Side-chain replacements in a minibinder against a Mug family glycosylase

The starting design was a helical minibinder of 77 residues, set against a mismatch-specific thymine-DNA glycosylate (Mug) family protein from the Terrabacteria group. All structures and changes in binding described here were predicted by computer, not measured experimentally.

Target sequence: MNTLKEIPDHITEYLDVLFVGFNPSIRSSETGHHYANPTNRFWTILHKAGITDRKYHPSEDSKLLDLGYGFTNIVPRPTKNAQEITKDEYRIGKEQLKLKISFSKPKIVCFVGKGVYQQFSGIKNIPWGKQQKSIVPGTLDFVAPSTSGLVRMKIDEITEIYSELPKLISTL

Starting binder: RRRRRRRRRLRARILAFLERALAEDSTEDLEDALEVFEELREGASTPEDREELRELRNAILKVRWKLGRRELERERR

The predicted pose of the binder on its target:
Amino acid sequence: MNTLKEIPDHITEYLDVLFVGFNPSIRSSETGHHYANPTNRFWTILHKAGITDRKYHPSEDSKLLDLGYGFTNIVPRPTKNAQEITKDEYRIGKEQLKLKISFSKPKIVCFVGKGVYQQFSGIKNIPWGKQQKSIVPGTLDFVAPSTSGLVRMKIDEITEIYSELPKLISTL
Amino acid sequence: RRRRRRRRRLRARILAFLERALAEDSTEDLEDALEVFEELREGASTPEDREELRELRNAILKVRWKLGRRELERERR
Repeated sequence: MNTLKEIPDHITEYLDVLFVGFNPSIRSSETGHHYANPTNRFWTILHKAGITDRKYHPSEDSKLLDLGYGFTNIVPRPTKNAQEITKDEYRIGKEQLKLKISFSKPKIVCFVGKGVYQQFSGIKNIPWGKQQKSIVPGTLDFVAPSTSGLVRMKIDEITEIYSELPKLISTL
Repeated sequence: RRRRRRRRRLRARILAFLERALAEDSTEDLEDALEVFEELREGASTPEDREELRELRNAILKVRWKLGRRELERERR
């Protein structure tokens, strides 16, 4: 495809979790759905972590709004690799994301990958899980591993971190 | 009603700040629009109010994006 299309955000007010990635993959651009690459483990991990009661298909991504879960990215332009995202795109994208979070007031913003949070926050030493201080007041920043099939971390290790989200939600 | 008149005035102020933000490259006017937007949001109670807010949120996001583009263009020069 010569021109890759942006995909819609899935955001409503007062979500339990807003998931934030870098940008859409090529497959997500082609289908119009978040985490649509068949090798991406996101949907499997949500099920294994107890966030969803079954494995959802990417085409069902908007249905997660009914469960209190939403989707956005820091940069809207689809690429093959996140490394293709420019410094200028991150600069504009992080300001847009701050507004989206402020407007929707999710309980938790879950950044899918330390790199995403580094671009959003500028923080260099990022632990997994709930962050000590949040960038947008009134929400909790949470950092989880990338779910890409290219990531070396084992699925069970990633799932363990994601499983903290239901526990954290229950305390809010 | 007095409530509808107040909401119309707040909306008009938001739109005026957004127009001025673009005309003058003014982040201060954008910030003022956001303050008035929060007042309008706090008073929302009907489905029509929520639709109005959605439209204004989209307008604010568009202005923020345009101002960001202009800042980058100035820095390149």

The binder lay with its second and third helices against a largely helical stretch of the target. At one end, binder F37, R57 and I60 gathered around target F103, while binder L34 and L61 reached both F103 and L99. Binder R41 rested against target K105, a residue of like charge. In the middle, binder R64 leaned on target L99, L61 made a backbone hydrogen bond with target Q96, and W65 and R69 covered target I92. At the other end, binder L72 sat against target D88, R91 and I92, and binder E75 and R76 formed salt bridges with R91 and D88, respectively. All replacements are in the binder.

1. With R41Q/R64I, predicted binding was much weaker than for the start, which remained the running best. Glutamine removed a positive charge beside target K105, while isoleucine put a short, branched side chain where a long arginine had lain on target L99. The candidate had no reliable placement on the target, so the two effects could not be separated.

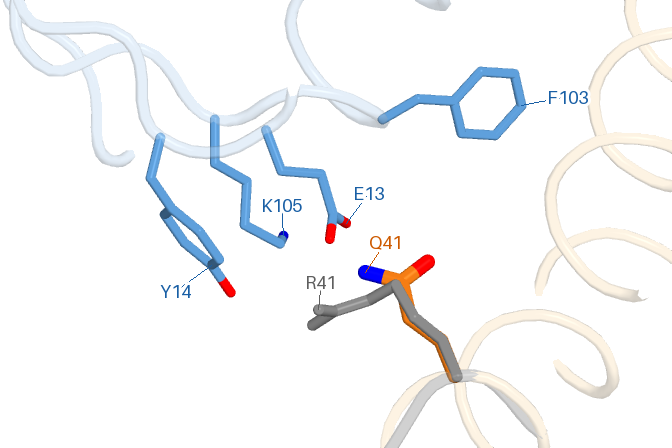
R41Q overlaid on the earlier pose near target E13, Y14, F103 and K105, with the old side chain gray, the new one orange and target residues blue. Each close-up shows one of several predicted models, with close polar atoms joined by dashes; the text counts only contacts that most of the models share.

2. R41K/L61F/R64E/L72N made the modelled interface deteriorate sharply. Lysine kept the charge next to target K105, phenylalanine added bulk at target L99 and F103, and glutamate reversed the charge at binder position 64. Asparagine made a nonpolar contact with target I92 polar. The pose became uncertain, and any of the four could have contributed.

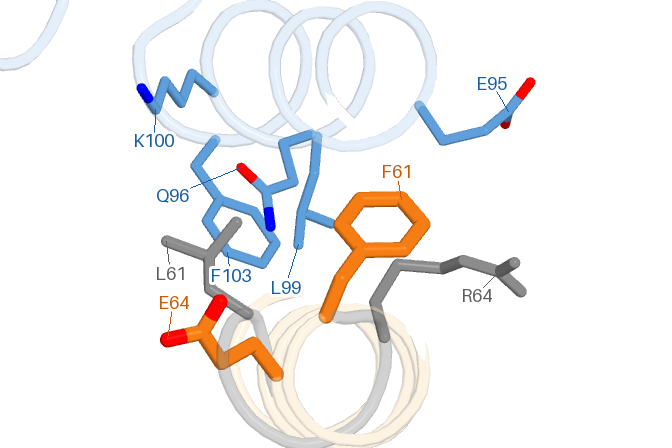
L61F and R64E beside target E95, Q96, L99, K100 and F103.

3. R41Q/G68Y was far inferior by the score. Binder G68 in helix 3 had only grazed target I92, and a tyrosine there may have needed more room than the interface allowed. With no dependable pose and position 41 also changed, crowding remained a conjecture.

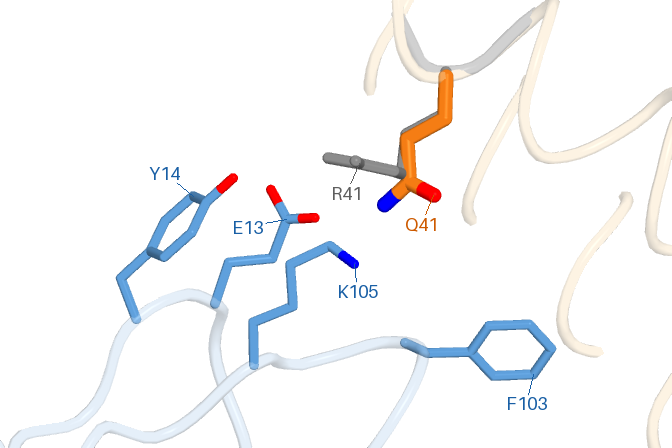
R41Q superimposed on the earlier pose, with target E13, Y14, F103 and K105.

4. The R57L/L72P candidate was predicted to bind much worse. Leucine offered a nonpolar substitute for the arginine lying on target F103. Proline lacks a backbone amide hydrogen and may have distorted helix 3 where binder L72 had met target D88, R91 and I92. No clear binding arrangement emerged.

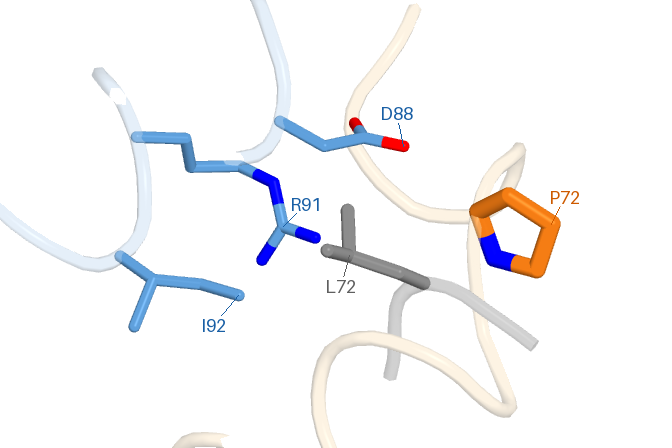
L72P next to target D88, R91 and I92.

5. For L34I/E75A, the modelled interaction got weaker. Isoleucine kept the hydrophobic character of binder L34, which had touched target L99 and F103, but changed its shape. Alanine could not maintain the salt bridge to target R91, a plausible cost that the unresolved pose left unconfirmed.

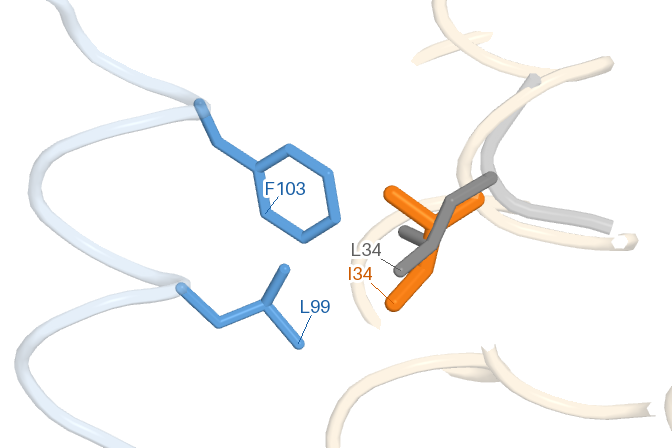
L34I with target L99 and F103.

6. R57M/L61S was inferior by the score. Methionine might still have covered target F103, but serine is too small and polar to reproduce the packing of binder L61 against target L99 and F103. Lost nonpolar contact was a reasonable suspect, although the complex was too uncertain to show it.

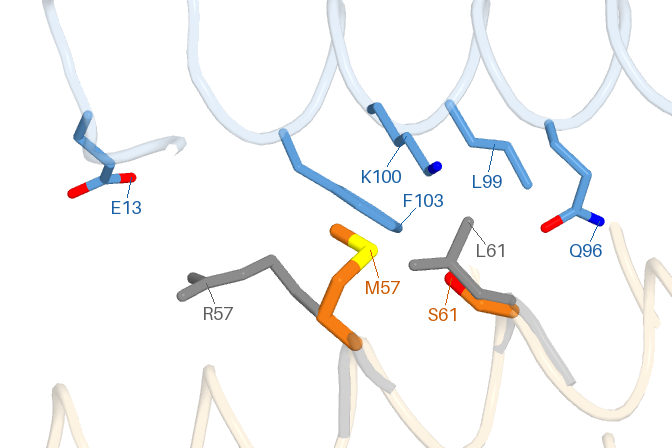
L61S and R57M laid onto the earlier pose, near target E13, Q96, L99, K100 and F103.

7. Under R41Q/E75P, the modelled interface deteriorated, and the binder had no settled position. Proline removed the acid that had paired with target R91 and probably strained the end of helix 3. This could have hidden any benefit of a neutral residue beside target K105.

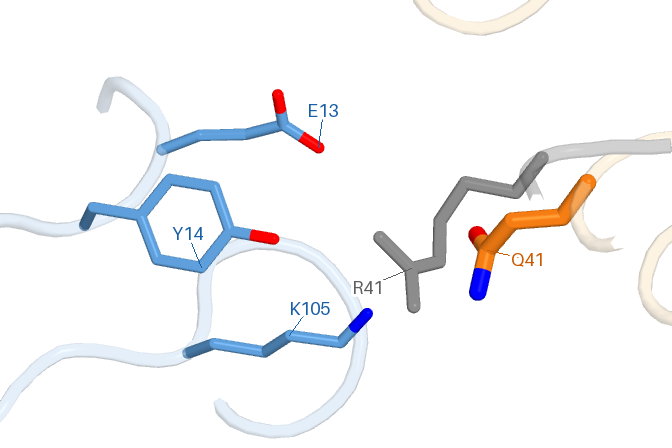
R41Q alongside target E13, Y14 and K105.

8. R64E/L72A/E75I/R76Q left predicted binding far weaker. The candidate gave up the charges that paired with target R91 and D88, trimmed the leucine between them, and put an acid near target L99 and E95. It yielded no trustworthy pose, perhaps because the end of helix 3 had lost several holds at once.

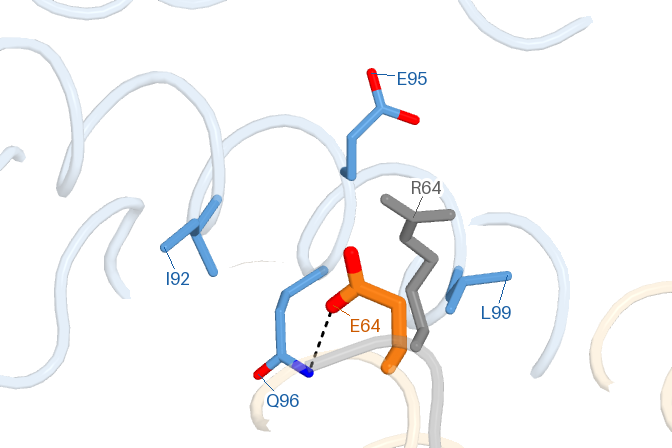
R64E among target I92, E95, Q96 and L99.

9. With L15R/E31Q/L53A/K62A, the modelled interaction got much weaker and the pose was undetermined. None of these residues, spread over all three helices, had been in consistent touch with the target, so contacts did not explain the result. Losing two leucines may have loosened the binder's own fold.

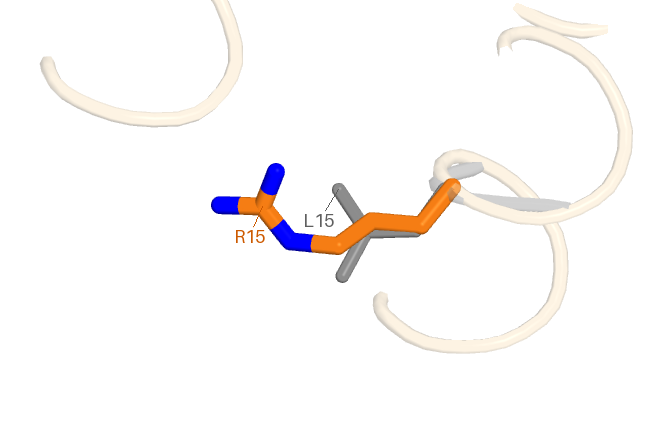
L15R overlaid on the earlier pose, with no target residue near enough to draw.

10. F37K/E42R was predicted to bind far worse. Binder F37 in helix 2 had rested on target F103, whereas E42 had no regular partner. Exchanging an aromatic ring for a charged lysine probably suited that nonpolar spot poorly, though there was no reliable complex to inspect.

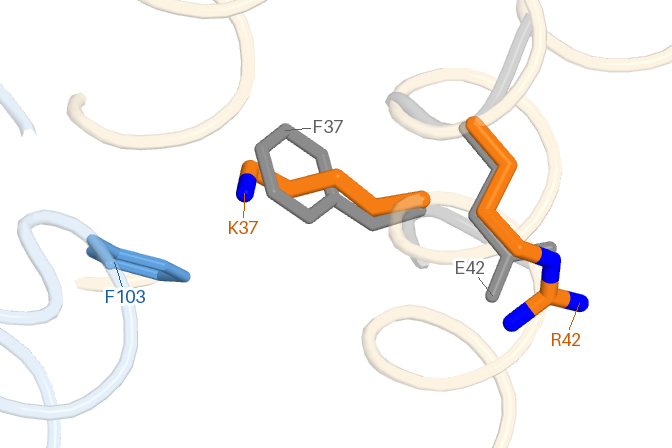
F37K and E42R superimposed on the earlier pose, with target F103.

11. L61V/R76Q brought a large deterioration in the modelled interface. Valine has less reach than the leucine that had spanned target L99 and F103, and glutamine cannot form a salt bridge with target D88. Either loss might have mattered, and the placement was again uncertain.

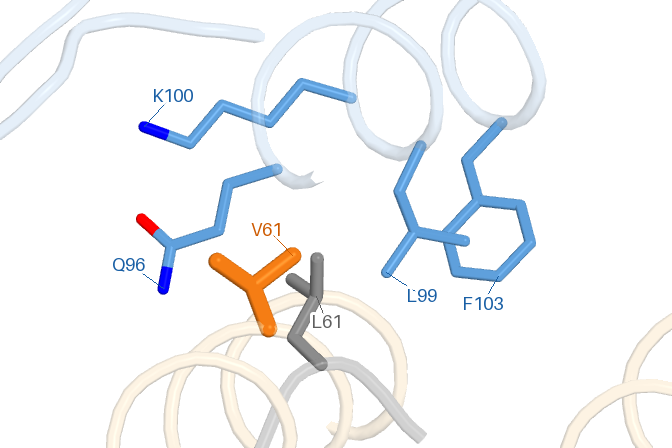
L61V facing target Q96, L99, K100 and F103.

12. R57Y/L72F was markedly inferior by the score. It placed aromatic rings at two helix 3 contacts, one against target F103 and one against target D88, R91 and I92. The rings may have fitted poorly, but no credible pose was available to check. The start was still the running best.

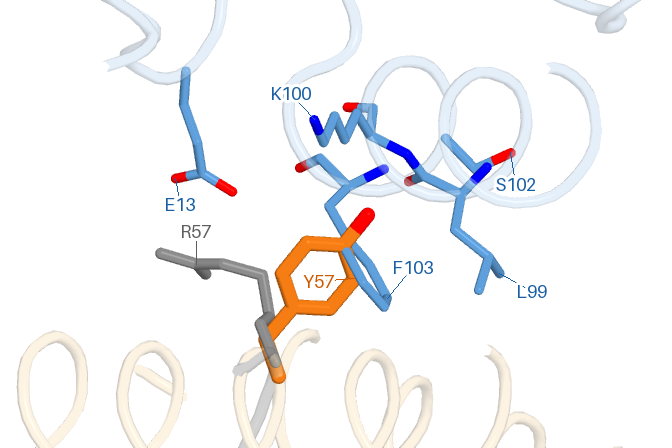
R57Y laid onto the earlier pose, near target E13, L99, K100, S102 and F103.

13. With T27V/E31Q/L34V/R41Q, predicted binding was much stronger, and the candidate became the running best. Binder Q41 hydrogen-bonded to target E13 and the backbone of target F103, where arginine had pressed against the like-charged K105. Binder V34 only brushed target L99 and F103, and positions 27 and 31 still had no steady target partner. Binder R64 gained a salt bridge with target E95. A neutral amide seemed well suited to a loop region bearing both charges. However, R41Q had also appeared in three losing candidates, so the gain could be credited only to the combination.

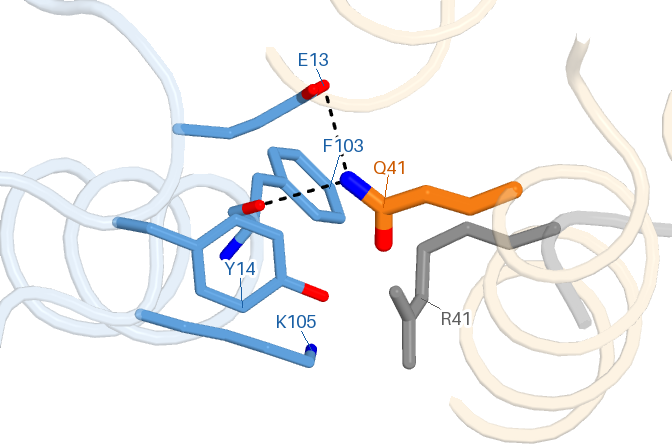
R41Q with target E13, Y14, F103 and K105.

14. Adding E38I/R57A improved the modelled interface greatly, making this the running best. Binder E38 had just skimmed target S102, and I38 had no lasting target contact. Binder R57 had by then formed a salt bridge with target E13. Alanine gave that up but kept the contact with target F103. A small, helix-favoring residue may have let the ring sit more snugly, consistent with the poor showing of candidates carrying leucine, methionine or tyrosine there. None of those replacements was tested alone, and the contacts did not fully explain the gain.

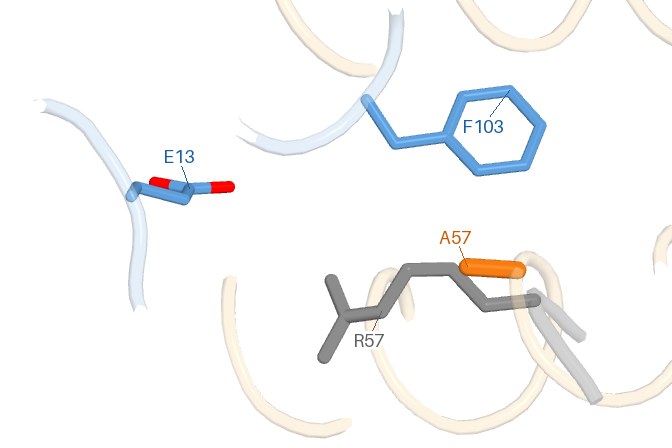
R57A beside target E13 and F103.

15. W65D/G68Y was predicted to bind much worse than the running best, candidate 14. Binder W65 had lightly touched target I92 and Q96, and G68 had lightly touched I92. The pair exchanged a large ring for an acid and added bulk one helical turn along. No convincing pose remained, so slight contact had been no guarantee that these positions were free to change.

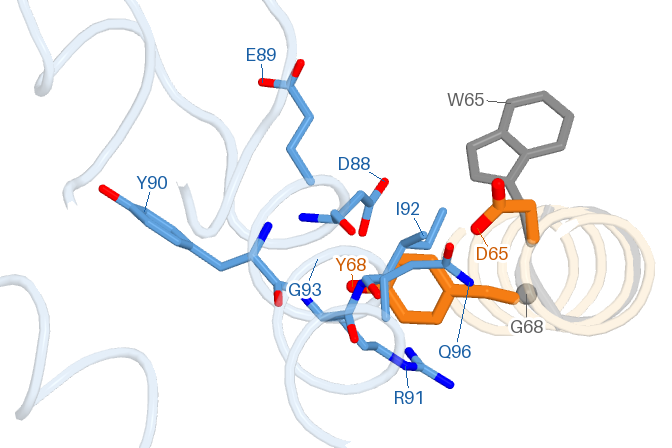
G68Y and W65D overlaid on the earlier pose, along target residues D88 to G93 and Q96.

16. R64I/G68Y made the modelled interaction far weaker than in the running best, and the binder shifted. Binder R64 had lain along target E95 and L99 and paired with the E95 charge, whereas I64 touched target Q96. Binder Y68 met target P76 and E89, hydrogen-bonding to the latter. Binder V27 picked up target R91 and I92, and binder L30 reached target E95, but Q41 lost its hydrogen bonds to target E13, F103 and K105. The new contacts apparently did not make up for the lost polar ones.

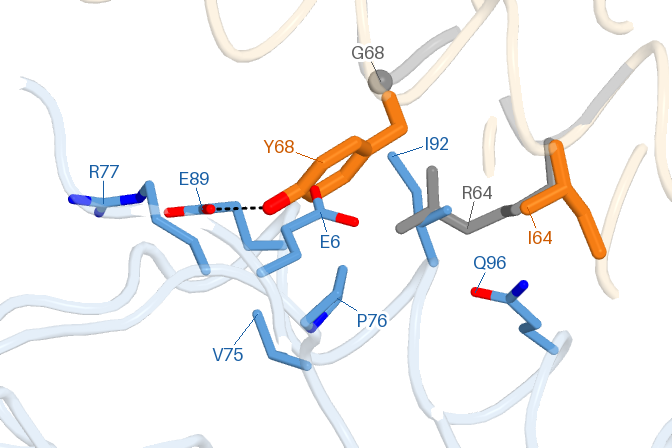
G68Y and R64I with the old binder laid onto the new pose, near target P76, E89, I92 and Q96.

17. For R64I/W65D, predicted binding was weaker than for the running best, and the pose moved. Binder I64 lost the salt bridge to target E95, instead touching target Q96, L99 and K100 and making a backbone hydrogen bond with Q96. It effectively took the place of binder L61, which lost its hold on Q96 and L99. Binder D65 paired with target K100 but came close to the like-charged target D9. Binder L30, F37 and I38 gained contacts with target L99, E13 and F103, respectively, which seemingly did not compensate.

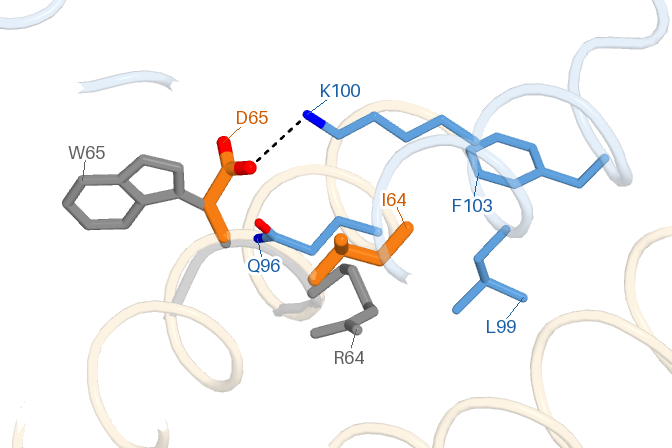
R64I and W65D with the old binder laid onto the new pose, near target Q96, L99, K100 and F103.

The best design overall was candidate 14, carrying T27V/E31Q/L34V/E38I/R41Q/R57A. It was predicted to bind far better than the start, and its interface was modelled with confidence.

Final binder: RRRRRRRRRLRARILAFLERALAEDSVEDLQDAVEVFIELQEGASTPEDREELRELANAILKVRWKLGRRELERERR

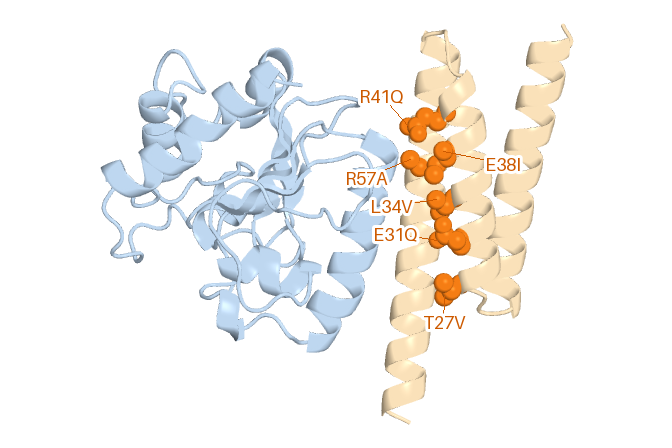
The whole final complex, with the target pale blue, the binder pale orange and side chains that differ from the start as orange spheres.

The predictions favored a binder with a nonpolar center and matched polar groups around it. Target F103 was enclosed by an aromatic ring, a small residue and a branched aliphatic one, binder F37, A57 and I60. Binder L61 supplied a full-length aliphatic side chain against target Q96, L99 and K100. At the loop end, the favored design had a neutral amide, binder Q41, bonding to target E13, K105 and the F103 backbone, while binder R50 paired with E13.

Further along helix 3, the predictions favored a long, positive side chain at binder position 64, able to cover target L99 and pair with target E95. Binder R69 and L72 covered target I92, the acidic binder E71 and E75 met target R91, and the basic binder R76 met target D88.

Changes to avoid, by these predictions, included proline in helix 3, tyrosine at binder position 68, aspartate at 65, lysine at 37, and replacement of binder L61, R64, L72 or the terminal salt-bridge partners. Every candidate combined several replacements, so these preferences are inferences from combinations rather than established effects of single residues.